# Side-chain swaps on a minibinder for a flagellar basal-body/hook protein

A phenylalanine is the only aromatic residue in this binding site, a mostly helical surface of methionines, leucines and alanines mixed with charged side chains. The target is a bacterial flagellar basal-body/hook protein C-terminal domain-containing protein, possibly just one domain of it. None of these binders was made or assayed; all structures and binding effects are predictions.

Target sequence: MIMATTLDHAFKVNTSGIITQRVKMTTIAENLANLMTLKDEETGLPYQKKYVTFEATGDGVRVSDIGRSTDPFARYFDPAAPQSDENGYFYLPNVDMPSEMVNLKYTEVMFEVNSNAFKLTKQMYQTATELMK

Starting 86-residue minibinder: MSLRLEVFIAGILAANTGDKKVMQEALDILKKAKDDPDLLKNKPKAVKKTLDDLEDVIKKALKDPSNADDLKKIKKKAIKYIDEVI

This is the structural model for those sequences.
Amino acid sequence: MIMATTLDHAFKVNTSGIITQRVKMTTIAENLANLMTLKDEETGLPYQKKYVTFEATGDGVRVSDIGRSTDPFARYFDPAAPQSDENGYFYLPNVDMPSEMVNLKYTEVMFEVNSNAFKLTKQMYQTATELMK
Amino acid sequence: MSLRLEVFIAGILAANTGDKKVMQEALDILKKAKDDPDLLKNKPKAVKKTLDDLEDVIKKALKDPSNADDLKKIKKKAIKYIDEVI
Repeated sequence: MIMATTLDHAFKVNTSGIITQRVKMTTIAENLANLMTLKDEETGLPYQKKYVTFEATGDGVRVSDIGRSTDPFARYFDPAAPQSDENGYFYLPNVDMPSEMVNLKYTEVMFEVNSNAFKLTKQMYQTATELMK
Repeated sequence: MSLRLEVFIAGILAANTGDKKVMQEALDILKKAKDDPDLLKNKPKAVKKTLDDLEDVIKKALKDPSNADDLKKIKKKAIKYIDEVI
């Protein structure tokens, strides 16, 4: 009974971690997929980097917001590029590819950590309930 | 980097660069991925179909890497793939 209550809290913590890391991975993946999206159909501007904010709960974490970065768009000079303006510049999303790739890898590691912890907690819970039979 | 993320990144790089060498590298990675049981464990039929579709679109794009519609399809399938394996 007492061990089962402690394991229930652990389930909630691990589950919240899995859910929030999945949202973060999906957001980073969308940023990477849109690195060259020069015109977002919703805004008419280059794709704006998505970011996720989190807030603590009593039993873990949750996603509080998924927002768009207002950082300046990247500017590149290439007068030969068909997307360039009359001054020879084109604008790219405010996504930094090396940073997003590092963040994607880190988030994948954290997702696996939470998934492994959840699996262990589930096995411990199953063992405890069988011992109580 | 896991094979799961390697497939996604390869697809995105192929689409973003339109480079035949990058597309061929992506196809090589996809060949390994189709036989990996860890990628197929949660949604085996869906993931296998999405990997086949991704491979087919990249092969089509190799014939004409400047075709913007094919590059968009690669991105769409890569996003679908990563969403299915996470």

Binder helix 1 lay across the target's L32, M97, M101 and L104, with its N-terminal end beside E108 and E112. Helix 4 touched the target's A33, and the binder's tail reached that phenylalanine, F111. A script chose the swaps, and each mutant was built on and compared with the incumbent, the best design so far. All swaps are in the binder.

## The A33 patch and the chain ends

The first mutant was I12T+I79V. I12, in helix 1, had rested on the target's L32 and A33, and I79, in helix 4, on A33. The predicted consequence for complex formation was a loss. No reliable bound structure emerged. A hydroxyl against a nonpolar patch was a plausible cost, but this pair alone could not assign blame.

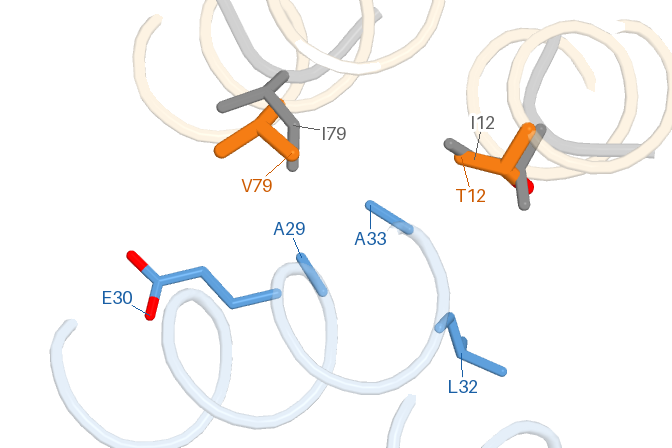
I12T+I79V near the target's A29, E30, L32 and A33, with old side chains in gray, new ones in orange and target residues in blue. Each close-up shows one of several predicted models, with close polar atoms joined by dashes; the text follows the consensus of the predictions, so the two can differ.

In K21D+I86T, K21 of helix 2 had no lasting target contact, while the terminal I86 had leaned on the target's R22, M25 and F111. Against the incumbent, this variant lost on predicted affinity, and its placement was uncertain. Threonine probably offered too little hydrocarbon for M25 and F111, though the charge reversal may also have mattered.

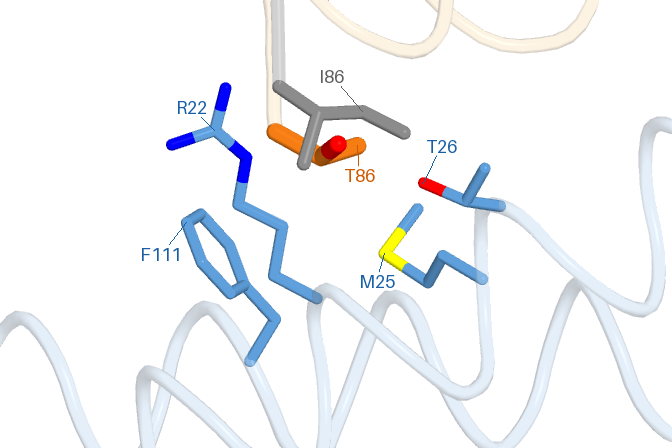
I86T with the target's R22, M25, T26 and F111.

S2N replaced a loop serine that had hydrogen bonded to the target's E108. After the swap, the computed affinity was lower, with no dependable binding mode. Asparagine can also donate hydrogen bonds, so serine's shorter reach may have been what suited this spot.

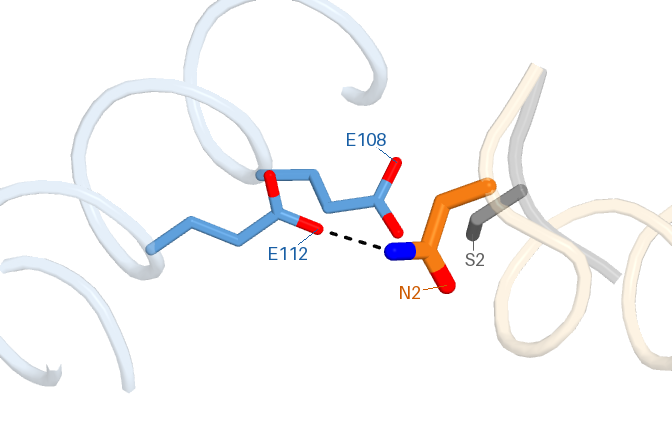
S2N beside the target's E108 and E112.

I79V by itself removed a methylene from the isoleucine touching the target's A33. The modelled effect on complex formation was a gain, and it became the incumbent. Valine lay against the target's E30 instead, perhaps letting helix 4 seat more comfortably. This also made I12T the likely culprit in the earlier pair.

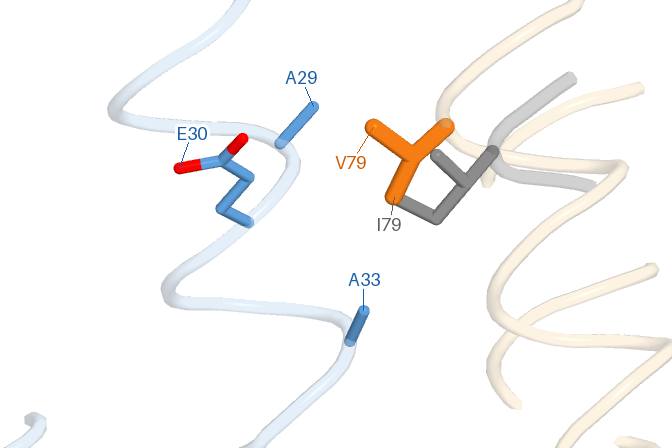
I79V with the target's A29, E30 and A33.

R4K+K43T changed two basic residues. R4, in helix 1, had formed salt bridges with the target's E108 and E112, and the loop residue K43 had sat near the target's like-charged R22. Against the incumbent, the mutant lost heavily on predicted affinity and had no trustworthy docked position. Lysine may not span neighboring carboxylates as arginine's broad guanidinium can, but K43T could have contributed.

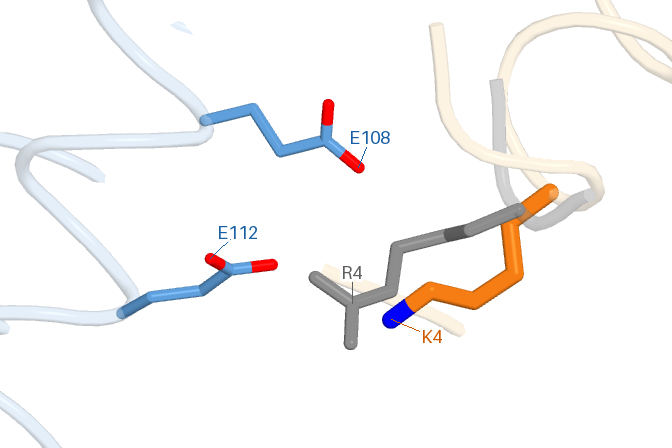
R4K facing the target's E108 and E112.

Next came D83Q+I86L. D83, in helix 4, had held the target's R22 through a salt bridge and a backbone hydrogen bond, and I86 had touched R22, M25 and F111. After these swaps, the predicted affinity was higher, and both were kept. Q83 retained the backbone bond, while L86 covered M25 and F111. The salt bridge was evidently dispensable in this combination. Leucine's shape or glutamine's greater helix propensity might explain the gain.

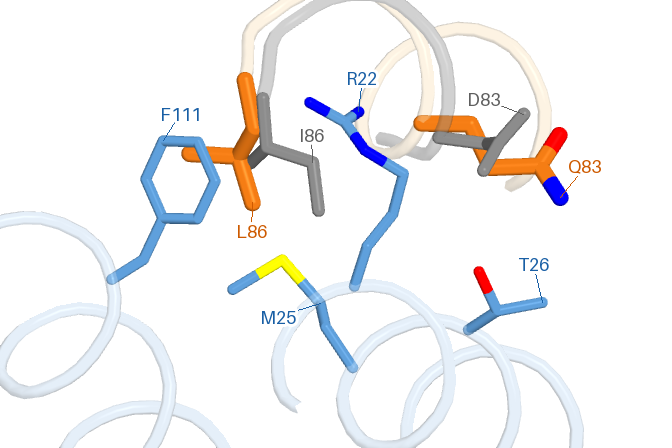
D83Q+I86L among the target's R22, M25, T26 and F111.

## Helix 1 along L32, M36 and L104

N16L+I82W put larger hydrophobes on both contact helices. N16, in helix 1, had hydrogen bonded to the backbone of the target's L32 and touched M36; I82, in helix 4, had rested on M25. The computed consequence for complex formation was a large loss. The binder could not be placed with confidence, and crowding at either position was possible.

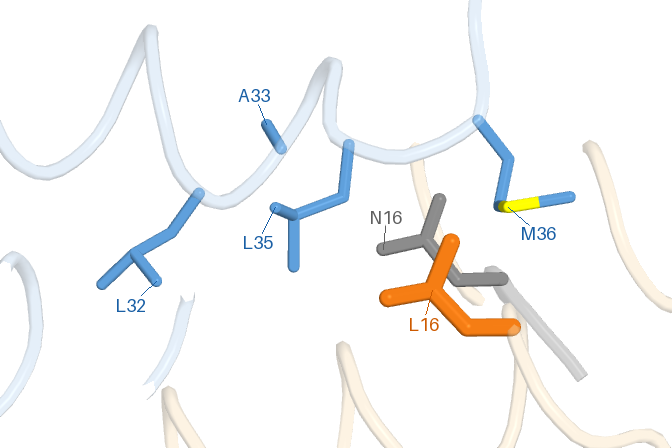
N16L near the target's L32, A33, L35 and M36.

L5M altered a helix 1 leucine that had nestled against the target's L104, K105 and E108. Against the incumbent, it lost on modelled affinity. Methionine kept L104 and E108 but missed K105, and the binder's L13 left the target's M97. New hydrogen bonds, from the binder's N16 to the M36 backbone and from its K75 to T37, did not compensate. Branched leucine probably filled this spot better.

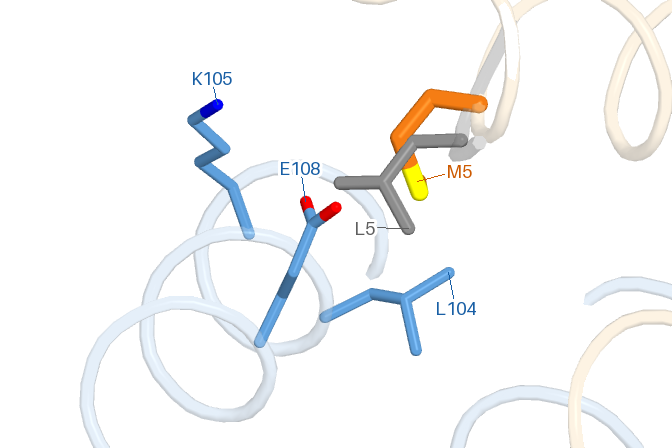
L5M against the target's L104, K105 and E108.

I12S+N16W shrank the residue covering the target's L32 and A33 and enlarged the one bonded to the L32 backbone. After the swaps, the expected affinity was far lower, with no credible complex. Serine may have left the nonpolar patch uncovered, the indole may have clashed, or both.

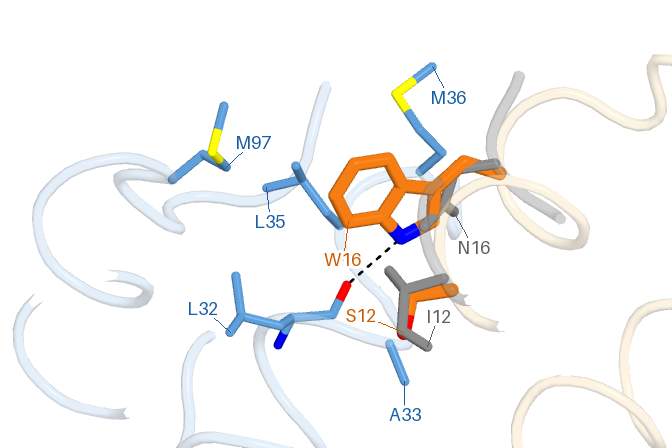
I12S+N16W with the target's L32, A33, L35, M36 and M97.

L5Q put an amide where leucine had met the target's L104, K105 and E108. The predicted result for complex formation was a loss. Glutamine only grazed M101, K105 and E108. The binder's I9 reached M97, and its N16 traded the L32 backbone for those of A33 and M36, while the S2 bond to E108 and the L13 contact with M97 disappeared. As with methionine, losing leucine's fit seemed to shift the whole helix.

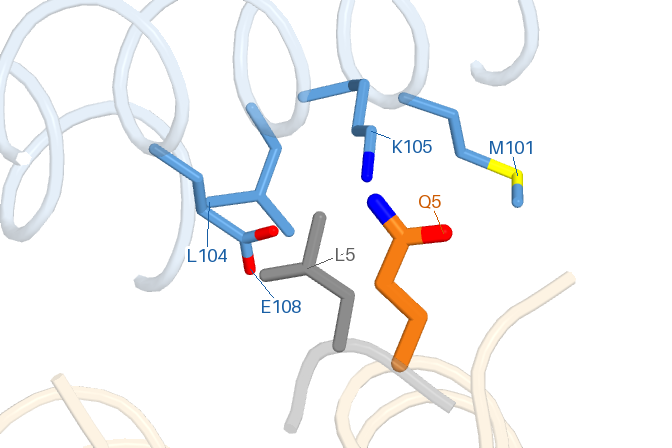
L5Q near the target's M101, L104, K105 and E108.

## Both helices around A29 to M36

K75V shortened a helix 4 lysine that had lain on the target's A33. Against the incumbent, it lost badly on predicted affinity, and no convincing arrangement was found. Lysine can pack with its long hydrocarbon stem while leaving its charge in water, a reach that valine probably could not match.

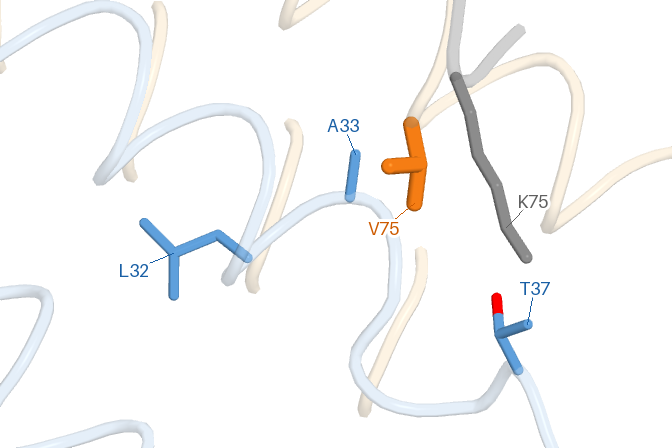
K75V with the target's L32, A33 and T37.

In N16Y+L86A, the asparagine had touched the target's L32 backbone and M36, and the leucine had covered M25 and F111. After these swaps, the computed affinity was much lower and the binding mode unresolved. Tyrosine may have been too bulky or alanine too small; the effects could not be separated.

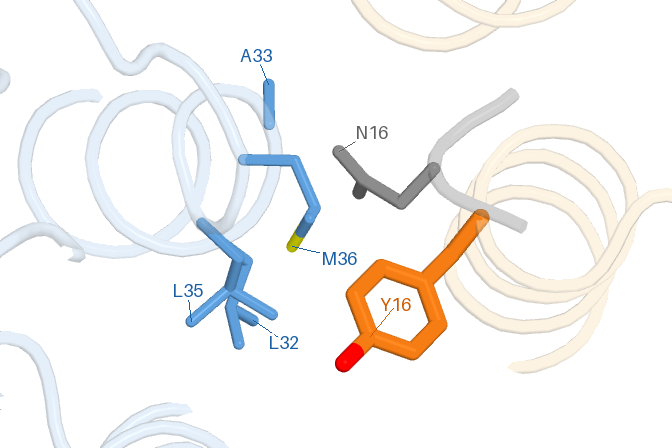
N16Y beside the target's L32, A33, L35 and M36.

I12V+Q83F trimmed the isoleucine on the target's L32 and A33 and replaced the glutamine that had a backbone hydrogen bond with R22. The modelled consequence for complex formation was a large loss, without a reliable structure. Valine may have underfilled its patch, or the ring may have fitted poorly by the target's polar T26 and E30.

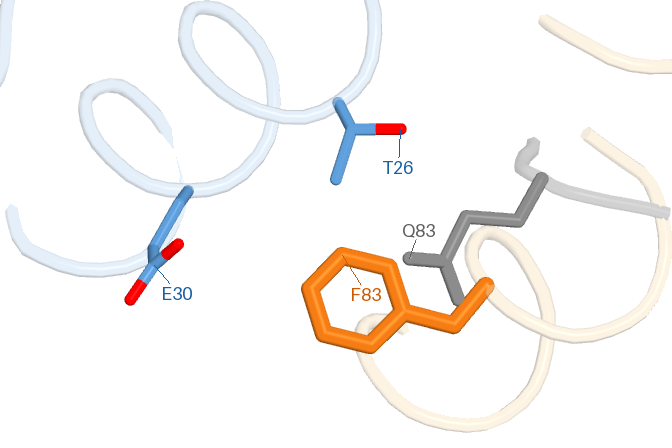
Q83F near the target's T26 and E30.

V79T exchanged a methyl for a hydroxyl on the valine, which in this incumbent rested on the target's A29. Against the incumbent, it lost by a wide margin on predicted affinity and could not be docked convincingly. The side chains are nearly the same shape, so the likely cost was burying a polar group without a partner.

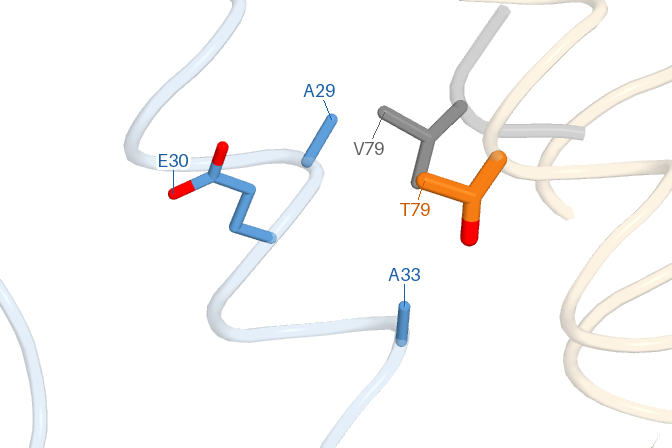
V79T with the target's A29, E30 and A33.

N16I changed only the asparagine that bonded to the target's L32 backbone and touched M36. After the swap, the predicted affinity was far lower. Isoleucine packed against L35 and M36, but the hydrogen bond was gone, as were the binder's I12 contact with L32 and its Q83 bond to R22. Extra hydrophobic bulk apparently did not suit this position.

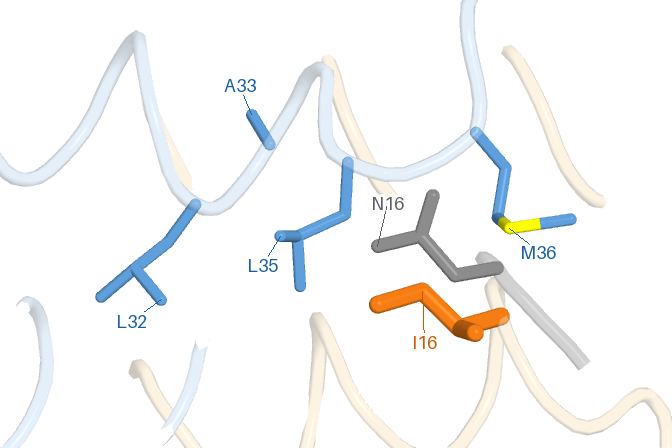
N16I among the target's L32, A33, L35 and M36.

N16T put a smaller polar residue at that same contact with L32 and M36. The computed effect on complex formation was essentially no difference, and N16 stayed. Threonine touched M36 without the hydrogen bond. The binder's I9 gained L104, while its I12, L13 and Q83 lost their links to L32, M97 and R22. Since these losses overlapped with those of N16I, small size and polarity probably mattered more than any particular bond.

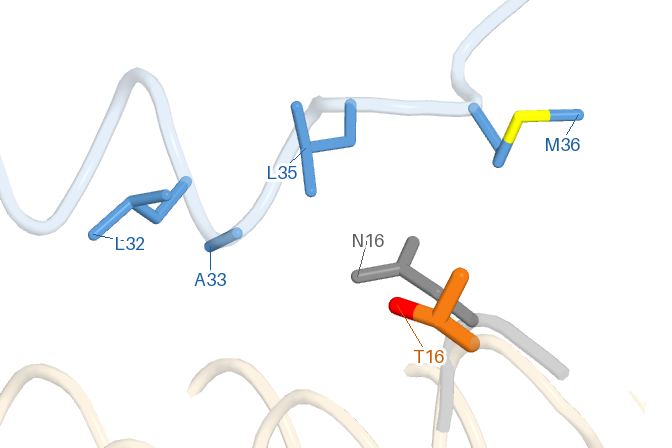
N16T among the target's L32, A33, L35 and M36.

## Around R22, M97 and F111

K43R changed a loop lysine that by now had no persistent target contact. Against the incumbent, it won on predicted affinity and was carried forward. R43 sat near the target's R22, a like-charge pairing that does not explain the gain. A salt bridge appeared elsewhere, between the binder's K72 and the target's E41, so the benefit may have been indirect.

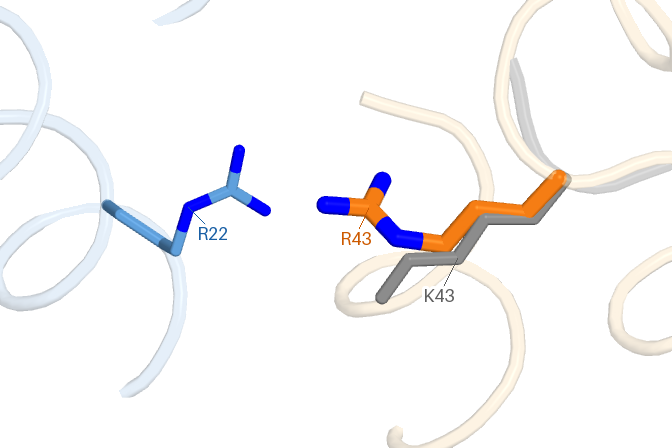
K43R and the target's R22.

L13M+L86M replaced the helix 1 leucine on the target's M97 and the terminal leucine on M25 and F111. After these swaps, the modelled affinity was higher, giving a new incumbent. Both methionines kept those partners. M86 gained a backbone hydrogen bond with R22 as Q83 lost its own, and the binder's R4 now also packed against E108. Flexible sulfur-containing chains may mold well to these methionine-bearing patches, but neither swap was isolated.

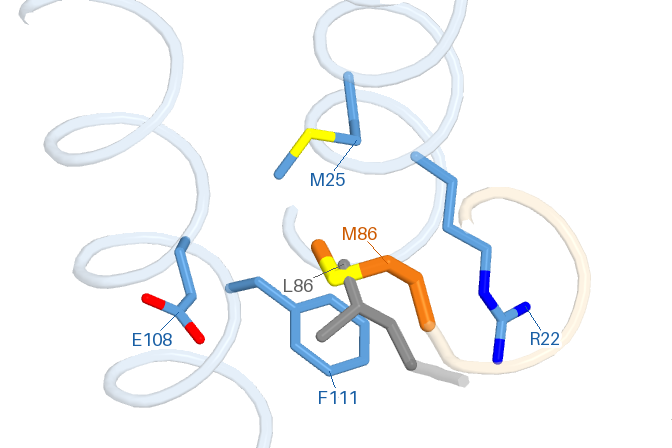
L86M with the target's R22, M25, E108 and F111.

In R4K+M86L, the arginine had lain along the target's E108 and formed salt bridges with it and E112; the methionine had engaged R22, M25 and F111. The predicted consequence for complex formation was a loss. K4 merely brushed E108, whereas L86 kept methionine's contacts and Q83 regained its R22 bond. That pointed to the missing salt bridges, although the leucine may have shared the cost.

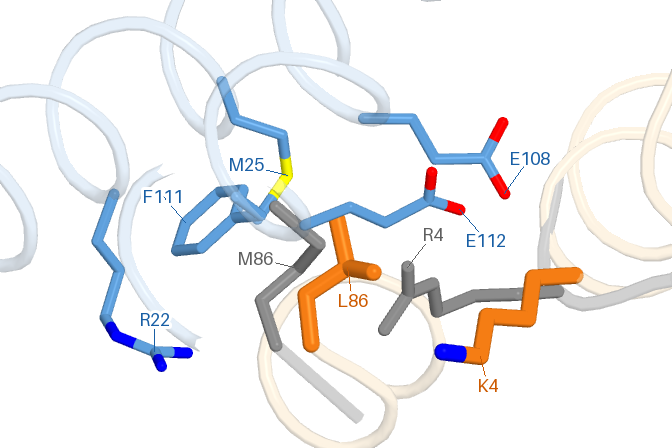
R4K+M86L with the target's R22, M25, E108, F111 and E112.

## What the target wants

The best design overall carried L13M+K43R+I79V+D83Q+I86M. It had a confidently modelled interface and was predicted to bind far better than the start.

Final sequence: MSLRLEVFIAGIMAANTGDKKVMQEALDILKKAKDDPDLLKNRPKAVKKTLDDLEDVIKKALKDPSNADDLKKIKKKAVKYIQEVM

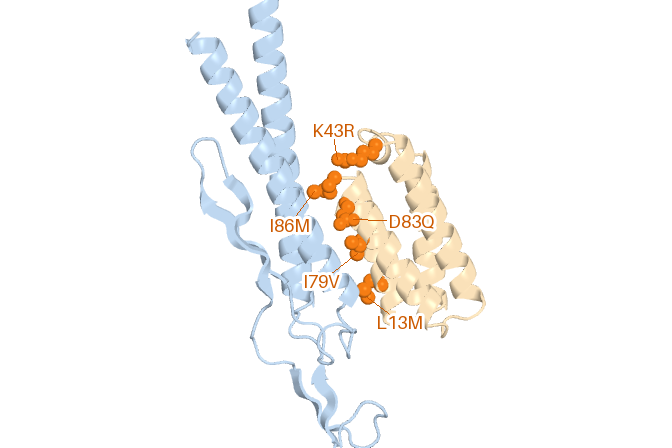
The final complex, with the target in pale blue, the binder in pale orange and side chains that differ from the start as orange spheres.

On binder helix 1, the predictions favor a hydrophobic stripe: L5 on the target's L104, I12 on L32 and A33, and M13 on M97, supported by F8 and I9, which were never varied. S2 and R4 suit the acidic E108 and E112 region, and position 16 prefers a small polar residue, asparagine or threonine.

On helix 4, they favor the long K75 over the target's A33, a small nonpolar V79 on A29, I82 on M25 and Q83 by T26. The tail suits a sizeable hydrophobe against M25 and F111, with methionine in the best design. Loop residue R43 is favored for reasons the contacts leave unclear.

The predictions argue against polar groups at binder positions 5, 12 and 79, bulky hydrophobes at 16 and valine at 75. Lysine at 4 and small residues at 86 also look unfavorable, though both were seen only alongside other swaps.